Client: The target is GH17692 from Drosophila grimshawi, and the binder is an antibody Fv.

Target sequence: MADQYEVLESLALQESVETEILDKCRQSPNGATNMAELLADKRSHIAMPGIYLMAAMNLCSQGKVRVQQKGQHLTEDASTADNLIITLLN

Starting binder, heavy and light chains: VH: EVQLVESGGDLVKPGGSLKLSCAASRFTYFFIWLSWVRQTPDKRLEWVATIDIVVGEKYYPDSVKGRFTISRDNAKNTLYLQMSSLRSEDTAMYYCARHSIVSREYWGQGTSVTVSS VL: DVVMTQTPLSLPVSLGDQASISCRSSQSLLDDYGYFRLHWYLQKPGQSPKVLMYKVSERASGVSDRFSGSGSGTDFTLKISRVEAEDLGVYFCSQILHAPITFGAGTKLELK

A model of the two together, with the target as the first chain:
């Protein structure tokens, strides 16, 4: 069924993005990454911030990462992306 | 099974304002974004606004930046396009669309905007 | 902006002919997941554009297997094996990888 394929493709994409986040964390000396690093060359791709936020929140709900928002007042898109920190939990 | 219905198109004078609406029936909130696309009388297609439904990030081409604003009302499942400082080159059929990275796009039937003296 | 160039702009055909439409992008359309983010649309007279093909070669629901899409990188082709009257209209390609999203100028498929 067409709707069934959309669900399967969405789950596959989510798993791929989650793997990317975990790999970025593992490559970092601090075990952490941020939205700006995840989205570096991907900012030309529409809707990517939302995709990565949802994946990070899913990893957080599974106890695999901590998601923190640093910064005081969100005034710019770049500031929003830099303010989201994702840290691997051991 | 996603249905999109645009409304609010009208005849307006240059410099005027107009607000378009797009009512959506149902959609997955994951991996989608919403946009307004216009088709000018010469049949060319141009994206004029996009909103990421998750974080609310908005994108515009230079041709409309500062004049058009996309917004949404999640409670009403409605997408809006506020247009101001309208010019004759903004004359077009305006479509709303729901996009997905992984699957289908849905387009509405369009609402006509004419900017003329 | 990524420029999408379609050729030809007008394609006169007879019913039953094979038809081929080219679309070229000024930048690669390969995404981070191995897909080329190029779609094809058909606009029949008096109608809104409808999606015909996703990601180069995936037919939208209800689209005849007479339509096939191919290509990679920056060069893409839509083919119709046997043109029928219901296929007449304007074909657009679009890229959805780079902001802003951009469209080709269209190819009008029309009877001779």
């Amino acid at each position: 069924m067409a709707d069934q394929y959309e669900v399967l493709e969405s789950l596959a994409l989510q798993e791929s993005v989650e793997t990317e986040i975990l790999d970025k964390c593992r490559q970092s000396p601090n075990g952490a990454t941020n939205m700006a690093e995840l989205l570096a060359d991907k900012r030309s791709h529409i809707a990517m911030p939302g995709i990565y936020l949802m994946a990070a929140m899913n990893l957080c709900s599974q106890g695999k990462v901590r998601v923190q928002q640093k910064g005081q007042h969100l005034t710019e898109d770049a500031s929003t992306a830099d303010n989201l920190i994702i840290t691997l939990l051991n | 099974e996603v249905q999109l219905v645009e409304s609010g198109g009208d005849l307006v004078k240059p410099g005027g304002s107009l607000k378009l609406s797009c009512a959506a029936s149902r959609f997955t909130y994951f991996f989608i974004w919403l946009s307004w696309v216009r088709q000018t009388p010469d049949k060319r297609l141009e994206w004029v606004a996009t909103i990421d439904i998750v974080v609310g990030e908005k994108y515009y081409p230079d041709s409309v930046k500062g004049r058009f604003t996309i917004s949404r009302d999640n409670a009403k499942n409605t997408l809006y396009l506020q247009m101001s400082s309208l010019r004759s080159e903004d004359t077009a059929m305006y479509y709303c669309a729901r996009h997905s990275i992984v699957s289908r796009e849905y387009w509405g039937q369009g609402t006509s905007v004419t900017v003329s003296s | 902006d990524v420029v999408m160039t379609q050729t030809p702009l007008s394609l006169p055909v007879s019913l039953g002919d094979q038809a081929s439409i080219s679309c070229r992008s000024s930048q690669s359309l390969l995404d981070d997941y191995g897909y080329f983010r190029l779609h094809w649309y058909l606009q029949k007279p008096g109608q809104s554009p409808k999606v015909l093909m996703y990601k180069v070669s995936e037919r939208a629901s209800g689209v005849s297997d007479r339509f096939s899409g191919s290509g990679s990188g920056t060069d893409f082709t839509l083919k119709i094996s046997r043109v029928e009257a219901e296929d007449l209209g304007v074909y657009f390609c679009s890229q959805i990888l780079h902001a802003p999203i951009t469209f080709g100028a269209g190819t009008k498929l029309e009877l001779k």

Client: These binding effects look plausible, but they are only predictions: structures and rankings alike are computed, not measured. Binder residues carry H: or L: and are numbered sequentially along each chain; residues without a prefix belong to the target. "The reference" is the best design so far, at first the starting one. The first variant pairs L:Y33F in CDR-L1 with L:A99Y in CDR-L3. L:Tyr33 packs against Leu13, Ser16 and Val17 and hydrogen-bonds to Tyr52, while L:Ala99 rests on Ile46. What happens?

Consultant: It ranks higher than the starting design and becomes the reference. L:Phe33 gives up the hydrogen bond and packs on Val17 and Met48. L:Tyr99 stays on Ile46, and nearby L:Leu30 and L:Asp32 now reach Arg43. A larger aromatic ring probably covers Ile46 better than alanine does, but the two substitutions came together, so neither can claim the gain.

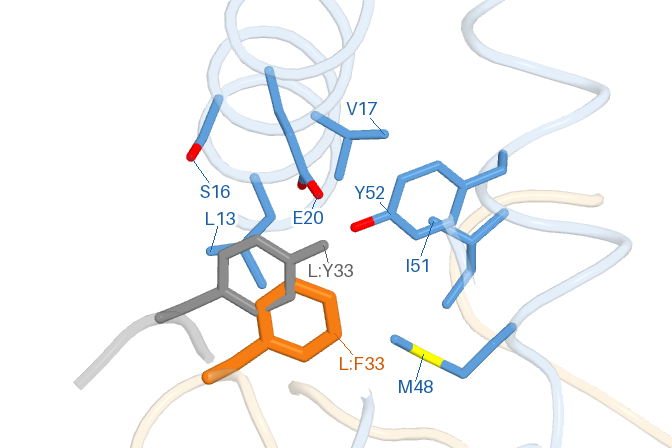
L:Y33F, with the old side chain in gray, the new one in orange and target residues including Leu13, Val17, Met48 and Tyr52 in blue. Throughout, dashed lines are the polar contacts of just the one model drawn; a bond that most other predictions lack is treated as absent in the text.

Client: Next is L:R37L, alone, in CDR-L1. L:Arg37 makes only light contact with Ser44, Ile46 and Met48. Does leucine do as well?

Consultant: No, the variant comes out behind in the prediction, and the reference stands. L:Leu37 packs on His45, but L:Leu30 lets go of Arg43 and L:Asp32 loses its hydrogen bond to the backbone of Ser44. The likely reason is that leucine has neither the charge nor the hydrogen-bonding ability of arginine.

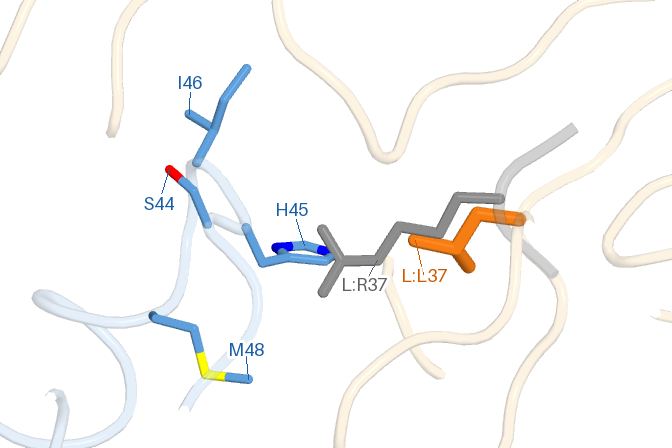
L:R37L beside Ser44, His45, Ile46 and Met48.

Client: In CDR-H2, H:Asp52 hydrogen-bonds to the backbone of Gly50. What does H:D52W do?

Consultant: It is predicted to destabilize the complex relative to the reference, which is kept. H:Trp52 itself makes plenty of contact, packing on Ile46, Ala47, Pro49 and Gly50 and hydrogen-bonding to the backbone of Ile46. The whole pose shifts, however, and H:Phe31 leaves Ser10, Leu13 and Gln14. Perhaps so large a side chain cannot be housed here without displacing its neighbors.

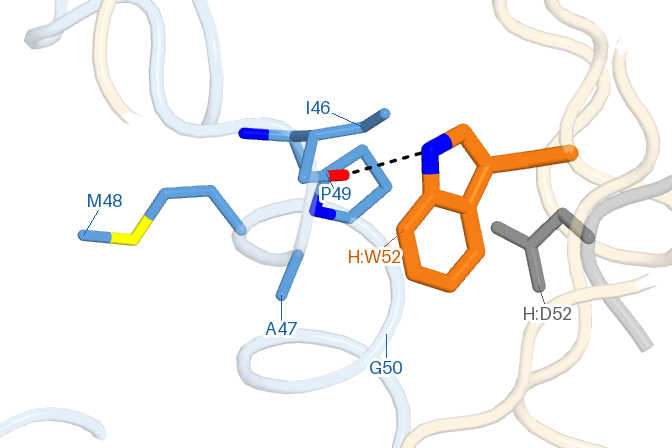
H:D52W facing Ile46, Ala47, Met48, Pro49 and Gly50.

Client: Now two substitutions in CDR-L1, L:D32W and L:R37M. L:Asp32 touches Lys42, Arg43 and Met48 and hydrogen-bonds to the backbone of Arg43 and Ser44. L:Arg37 still makes only light contact.

Consultant: The variant ranks lower, so the reference does not change. L:Trp32 packs on Asp41, Lys42 and Met48 without those hydrogen bonds, and L:Met37 finds no lasting partner. Losing a negative charge beside Lys42 and Arg43 is a plausible cause, though the pair cannot be separated.

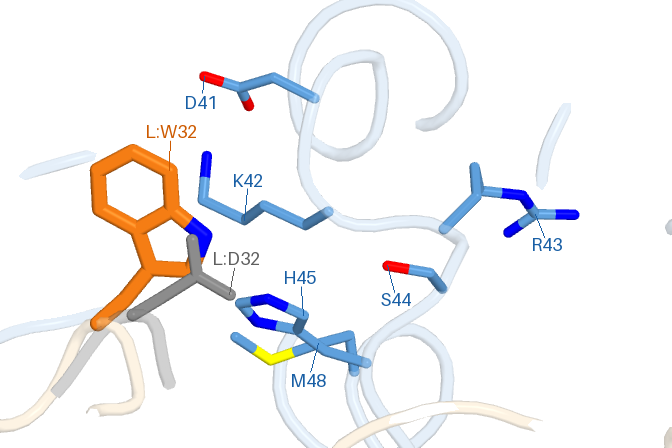
L:D32W near Asp41, Lys42, Arg43, Ser44 and Met48.

Client: Back in CDR-H2, H:Val55 packs on Pro49 and Leu53. How does H:V55T compare with the reference?

Consultant: It comes out ahead in the prediction and becomes the new reference. H:Thr55 keeps both contacts, as its similar size would suggest. Elsewhere, H:Glu57 forms a salt bridge with Arg43, L:Asp32 hydrogen-bonds to His45, and L:Arg37 hydrogen-bonds to the backbone of Ile46. In exchange, L:Leu30 and L:Asp32 lose contacts with Arg43. The threonine's own contacts do not explain the improvement.

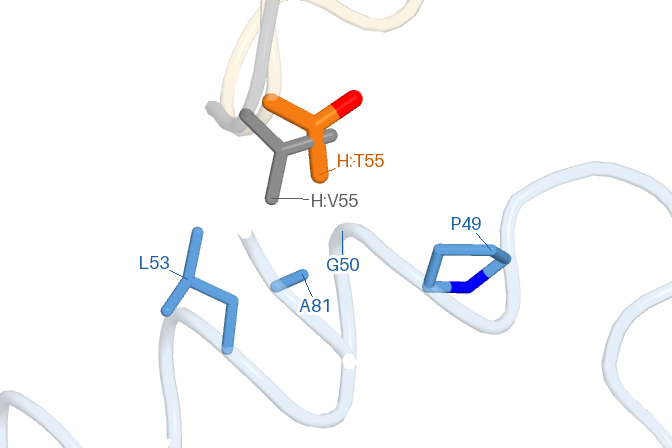
H:V55T over Pro49, Gly50 and Leu53, with Ala81 nearby.

Client: A triple variant follows: H:R26K and H:F30L in CDR-H1, with L:F33D in CDR-L1. H:Arg26 has a salt bridge with Asp3, H:Phe30 packs on Met54, and L:Phe33 sits among Leu13, Val17, Met48 and Ile51.

Consultant: It ranks far lower, and the reference remains. H:Lys26 and L:Asp33 make no lasting contact, while H:Leu30 packs on Ser10 and Met54. The H:Glu57 salt bridge with Arg43 also goes. A charged aspartate among hydrophobic target residues is the likeliest problem, but the other two substitutions may contribute.

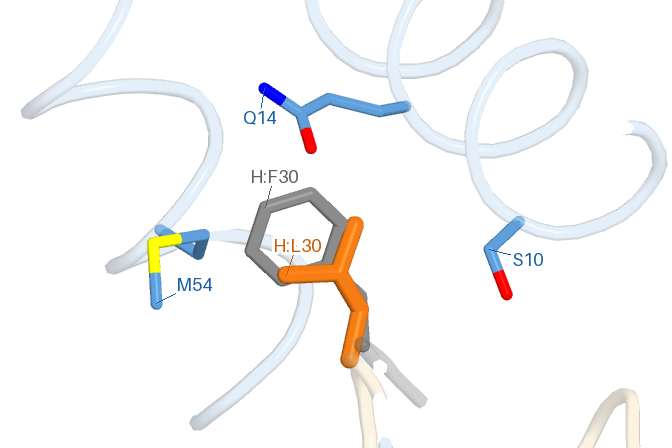
H:F30L near Ser10, Gln14 and Met54.

Client: What about H:V54I in CDR-H2 with L:K55R in CDR-L2? H:Val54 packs on Gly50, Leu53 and Met54; L:Lys55 is only loosely near Glu9.

Consultant: The prediction puts this variant level with the reference, which stays in place. H:Ile54 keeps all three contacts, and L:Arg55 forms a salt bridge with Glu9. Isoleucine is just a slightly larger hydrophobic side chain, so similar packing is unsurprising. Why the added salt bridge brings no visible benefit is not clear from the contacts.

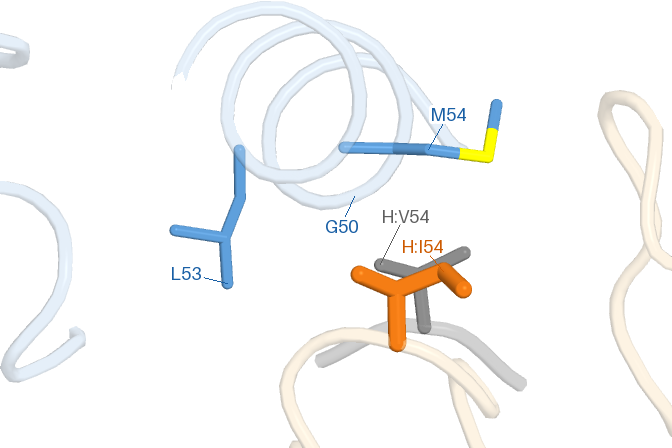
H:V54I against Gly50, Leu53 and Met54.

Client: Two CDR-L3 substitutions come next, L:L97Y and L:I101T. L:Leu97 packs on His45 and shares a backbone-to-backbone hydrogen bond with Ile46, and L:Ile101 packs on Ile46.

Consultant: Together they are predicted to destabilize the complex severely, so the reference holds. L:Tyr97 turns up against Arg43 and Ser44, without the bond to Ile46, and L:Thr101 only grazes Ile46. More distant contacts go too, including H:Tyr29 on Val7 and H:Val102 on Ser10. Threonine probably offers Ile46 too little hydrophobic surface, though the share of each substitution is unknown.

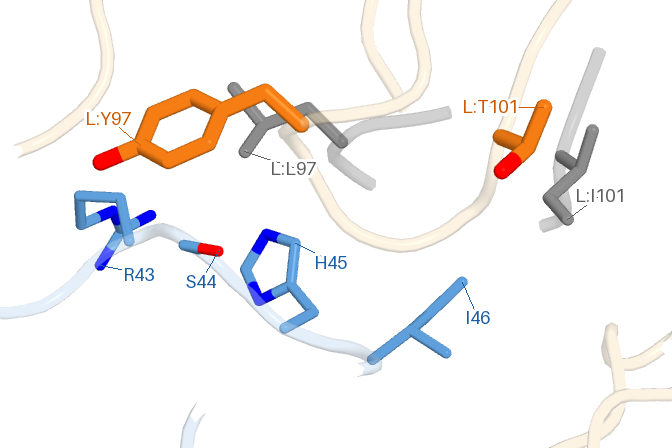
L:L97Y and L:I101T around Arg43, Ser44, His45 and Ile46.

Client: H:Val54 again, this time trimmed: H:V54A on its own, from the same packing on Gly50, Leu53 and Met54.

Consultant: This one ranks lower than the reference, which is retained. H:Ala54 still meets Gly50 and Met54 but no longer Leu53, and H:Glu57 loses its salt bridge with Arg43. The simplest inference is that alanine is too small to fill the space valine fills.

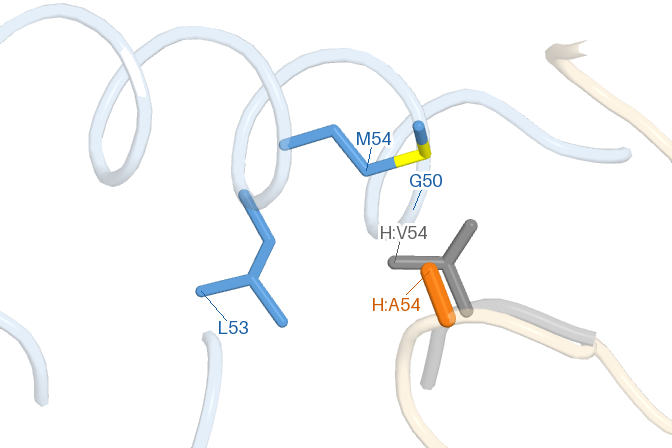
H:V54A against Gly50, Leu53 and Met54.

Client: Consider H:W33Y in CDR-H1 with L:I96L and L:H98Q in CDR-L3. H:Trp33 packs on Ile46 and Ala47, L:Ile96 brushes Ile46, and L:His98 lightly touches His45 and Ile46.

Consultant: The trio is predicted to stabilize the complex relative to the reference, and it takes over that role. H:Tyr33 holds the same two residues, L:Leu96 still touches only lightly, and L:Gln98 hydrogen-bonds to the backbone of Arg43. L:Asp32 regains Arg43, yet the H:Glu57 salt bridge disappears. Glutamine's new hydrogen bond may help, but nothing isolates it from the other two substitutions.

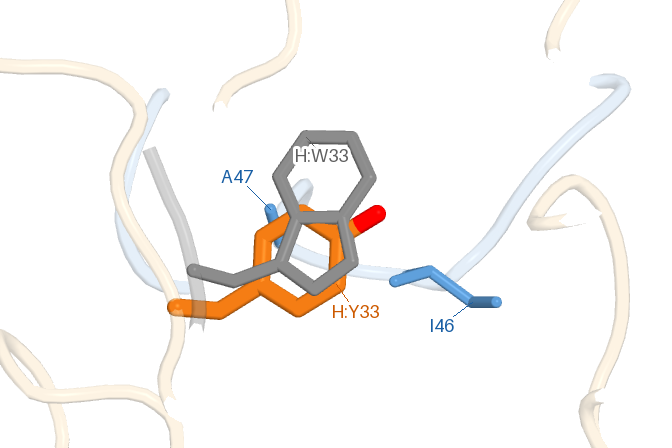
H:W33Y on Ile46 and Ala47.

Client: Four substitutions now: H:Y33W, L:D32S, L:F33Y and L:Y99L. H:Tyr33 and L:Tyr99 both pack on Ile46, the former also on Ala47. L:Asp32 serves Lys42, Arg43, Ser44 and Met48, and L:Phe33 lies against Leu13, Val17, Met48 and Ile51.

Consultant: The variant falls far behind in the prediction, leaving the reference as it was. H:Trp33 adds His45 to its contacts, but L:Ser32 merely grazes Lys42 and L:Tyr33 keeps only Leu13 and Met48. L:Leu99 trades its packing on Ile46 for a backbone-to-backbone hydrogen bond with Ser44. Uncharged serine is probably a poor match for Lys42 and Arg43, but with four substitutions the blame cannot be assigned.

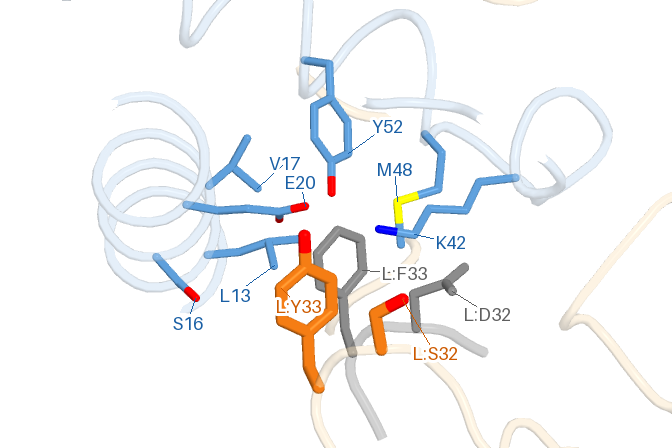
L:F33Y and L:D32S near Leu13, Val17, Lys42, Met48 and Tyr52.

Client: The next variant combines H:Y29W, H:I101T, L:L30D and L:D31N. H:Tyr29 packs on Val7, and H:Ile101, in CDR-H3, on Ala47 and Ile51. L:Leu30 and L:Asp31 make slight contact with Arg43.

Consultant: It ranks far below the reference, which is kept. H:Trp29 stays on Val7, and H:Thr101 hydrogen-bonds to Ser10 and still packs on Ile51, but Ala47 is lost. L:Asp30 and L:Asn31 hold nothing steadily. The pose also shifts, pulling H:Phe31 off Ser10, Leu13 and Gln14. Threonine is less hydrophobic than isoleucine, which may weaken the center, but that remains one possibility among four.

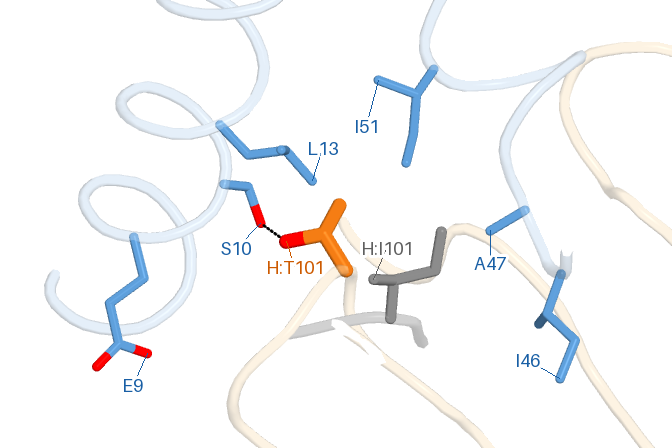
H:I101T near Ser10, Leu13, Ala47 and Ile51.

Client: Another set of four: H:Y33F, H:T55D, H:I101L and L:F33Y. In the reference, H:Tyr33 covers Ile46 and Ala47, H:Thr55 covers Pro49 and Leu53, H:Ile101 covers Ala47 and Ile51, and L:Phe33 covers Leu13, Val17, Met48 and Ile51.

Consultant: A large predicted loss, and no change of reference. H:Phe33 and H:Leu101 both drop Ala47, and L:Tyr33 drops Val17. H:Asp55 gains a salt bridge with Arg43 but gives up Leu53. Again the pose moves, and H:Phe31 leaves Ser10 and Leu13. A charge placed beside Pro49 and Leu53 may cost more than the salt bridge returns, though the combination hides each substitution's part.

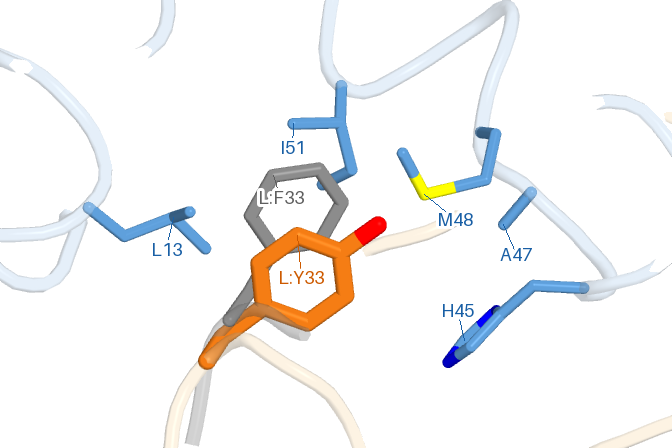
L:F33Y near Leu13, Met48 and Ile51, with the old binder laid onto the new pose.

Client: Now H:F31D and H:L34M in CDR-H1, with L:V56A and L:E58N in CDR-L2. H:Phe31 packs on Ser10, Leu13, Gln14 and Ile51; the other three have no steady contact with the target.

Consultant: This variant ranks higher and becomes the reference. H:Asp31 barely meets Met54, and the other three new residues still have no steady target contact. Meanwhile H:Ile32 packs on Gly50 and Ile51, and H:Ile101 gains Ser10 while leaving Ala47. H:Ile32 may partly replace the lost phenylalanine, but the contacts do not really explain the gain, nor which substitution matters.

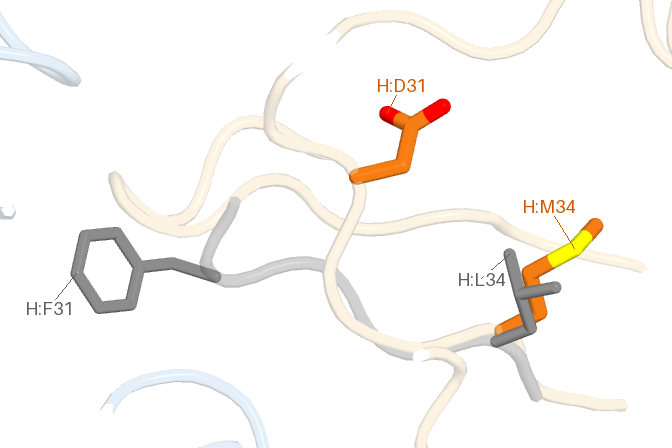
H:F31D and H:L34M, with the old binder laid onto the new pose and no target residue close enough to be drawn.

Client: What follows from H:I32L, L:L30S and L:R37T? H:Ile32 packs on Ala47, Gly50 and Ile51, and L:Leu30 on Arg43. L:Arg37 hydrogen-bonds to Ser44 and to the backbone of Ile46.

Consultant: The variant ranks far lower, and the reference stays. The modelled placement is too uncertain for its new contacts to be read. Threonine is shorter than arginine and uncharged, so losing the L:Arg37 hydrogen bonds is a reasonable suspicion, but no more than that.

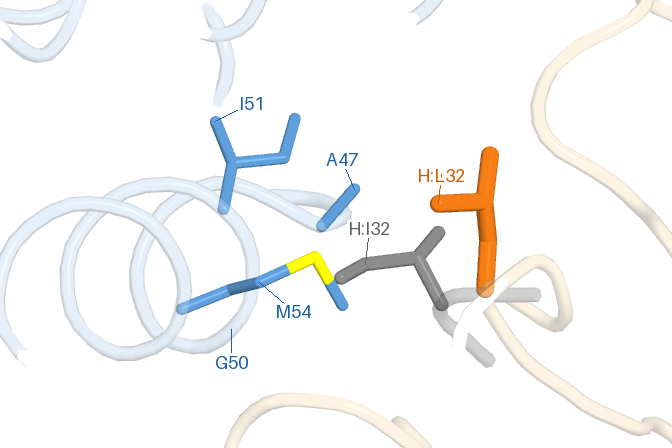
H:I32L near Ala47, Gly50, Ile51 and Met54, with the variant laid onto the earlier design's pose.

Client: And H:F30N with L:D32I and L:L96Y? H:Phe30 packs on Ser10 and Leu11. L:Asp32 keeps its contacts with Lys42, Arg43 and Met48 and its hydrogen bonds to the backbone of Arg43 and Ser44. L:Leu96 lightly touches Ser44 and Ile46.

Consultant: It comes out far behind in the prediction, so the reference is unchanged. H:Asn30 hydrogen-bonds to Glu6 and Ser10 but no longer packs on Leu11. L:Ile32 packs on Lys42, Met48 and Tyr52 without the hydrogen bonds, and L:Tyr96 only skims Ile46. Isoleucine cannot supply aspartate's negative charge beside Lys42 and Arg43, a likely part of the loss, although three substitutions are involved.

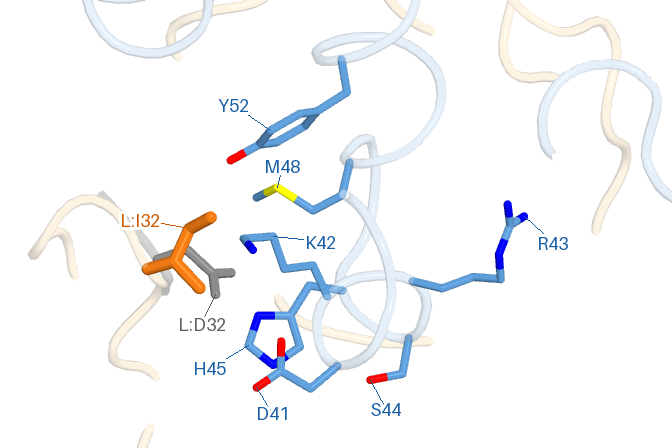
L:D32I near Lys42, Arg43, Ser44, Met48 and Tyr52.

Client: Which design finishes best overall?

Consultant: The one that introduced H:F31D, H:L34M, L:V56A and L:E58N, built on the earlier gains. It is predicted to rank far higher than the starting design.

Final binder, heavy and light chains: VH: EVQLVESGGDLVKPGGSLKLSCAASRFTYFDIYMSWVRQTPDKRLEWVATIDIVTGEKYYPDSVKGRFTISRDNAKNTLYLQMSSLRSEDTAMYYCARHSIVSREYWGQGTSVTVSS VL: DVVMTQTPLSLPVSLGDQASISCRSSQSLLDDFGYFRLHWYLQKPGQSPKVLMYKASNRASGVSDRFSGSGSGTDFTLKISRVEAEDLGVYFCSQLLQYPITFGAGTKLELK

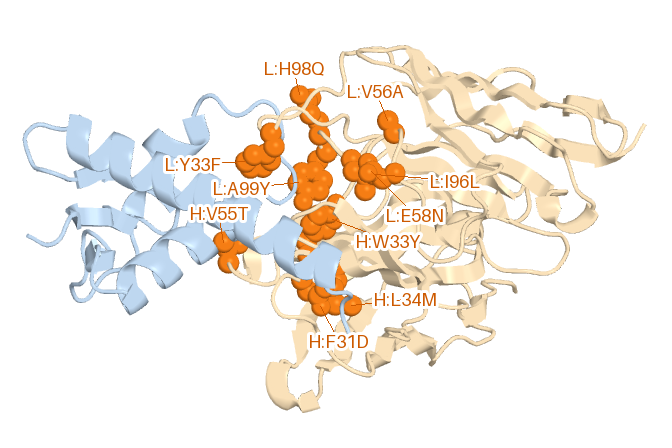
The whole final complex, with the target in pale blue, the binder in pale orange and the side chains that differ from the start as orange spheres.

Client: So what does this target want from a binder?

Consultant: The predictions favor hydrophobic packing at the center and matched charges around it. On the heavy chain, H:54 needs a medium-sized hydrophobic side chain against Gly50, Leu53 and Met54: valine and isoleucine look equivalent, and alanine alone ranks lower. At H:55, threonine beats valine in a direct comparison, while aspartate appears only in a losing group. H:Asp52 is best kept for its hydrogen bond to the backbone of Gly50, since tryptophan alone ranks lower.

Client: And the rest of the heavy chain?

Consultant: The evidence there comes from combinations, so it is softer. H:Tyr33 on Ile46 and Ala47, H:Phe30 on Ser10 and Leu11, and H:Ile101 on Ser10, Leu13 and Ile51 all look worth keeping. H:31 apparently does not need a hydrophobic residue.

Client: What does the light chain need?

Consultant: An acid at L:32, facing Lys42 and Arg43: tryptophan, serine and isoleucine all appear in variants that rank lower, though never alone. L:37 favors arginine, which hydrogen-bonds to Ser44 and the backbone of Ile46; leucine alone ranks lower, and methionine and threonine sit in losing groups. L:Phe33 suits the hydrophobic patch of Leu13, Val17 and Met48, where aspartate looks like a poor choice. L:Tyr99 and L:Ile101 cover Ile46 and seem best left hydrophobic or aromatic.

Client: What should a designer avoid?

Consultant: Avoid putting charge into the hydrophobic center, removing the acid beside Lys42 and Arg43, or forcing bulk in at H:52. Also avoid judging a substitution by one attractive new contact. The salt bridge between H:Glu57 and Arg43 appears in variants that rank higher and in others that rank far lower, and H:Trp52 gains contacts while its variant loses ground. The predictions favor side chains that fit without disturbing the rest of the interface.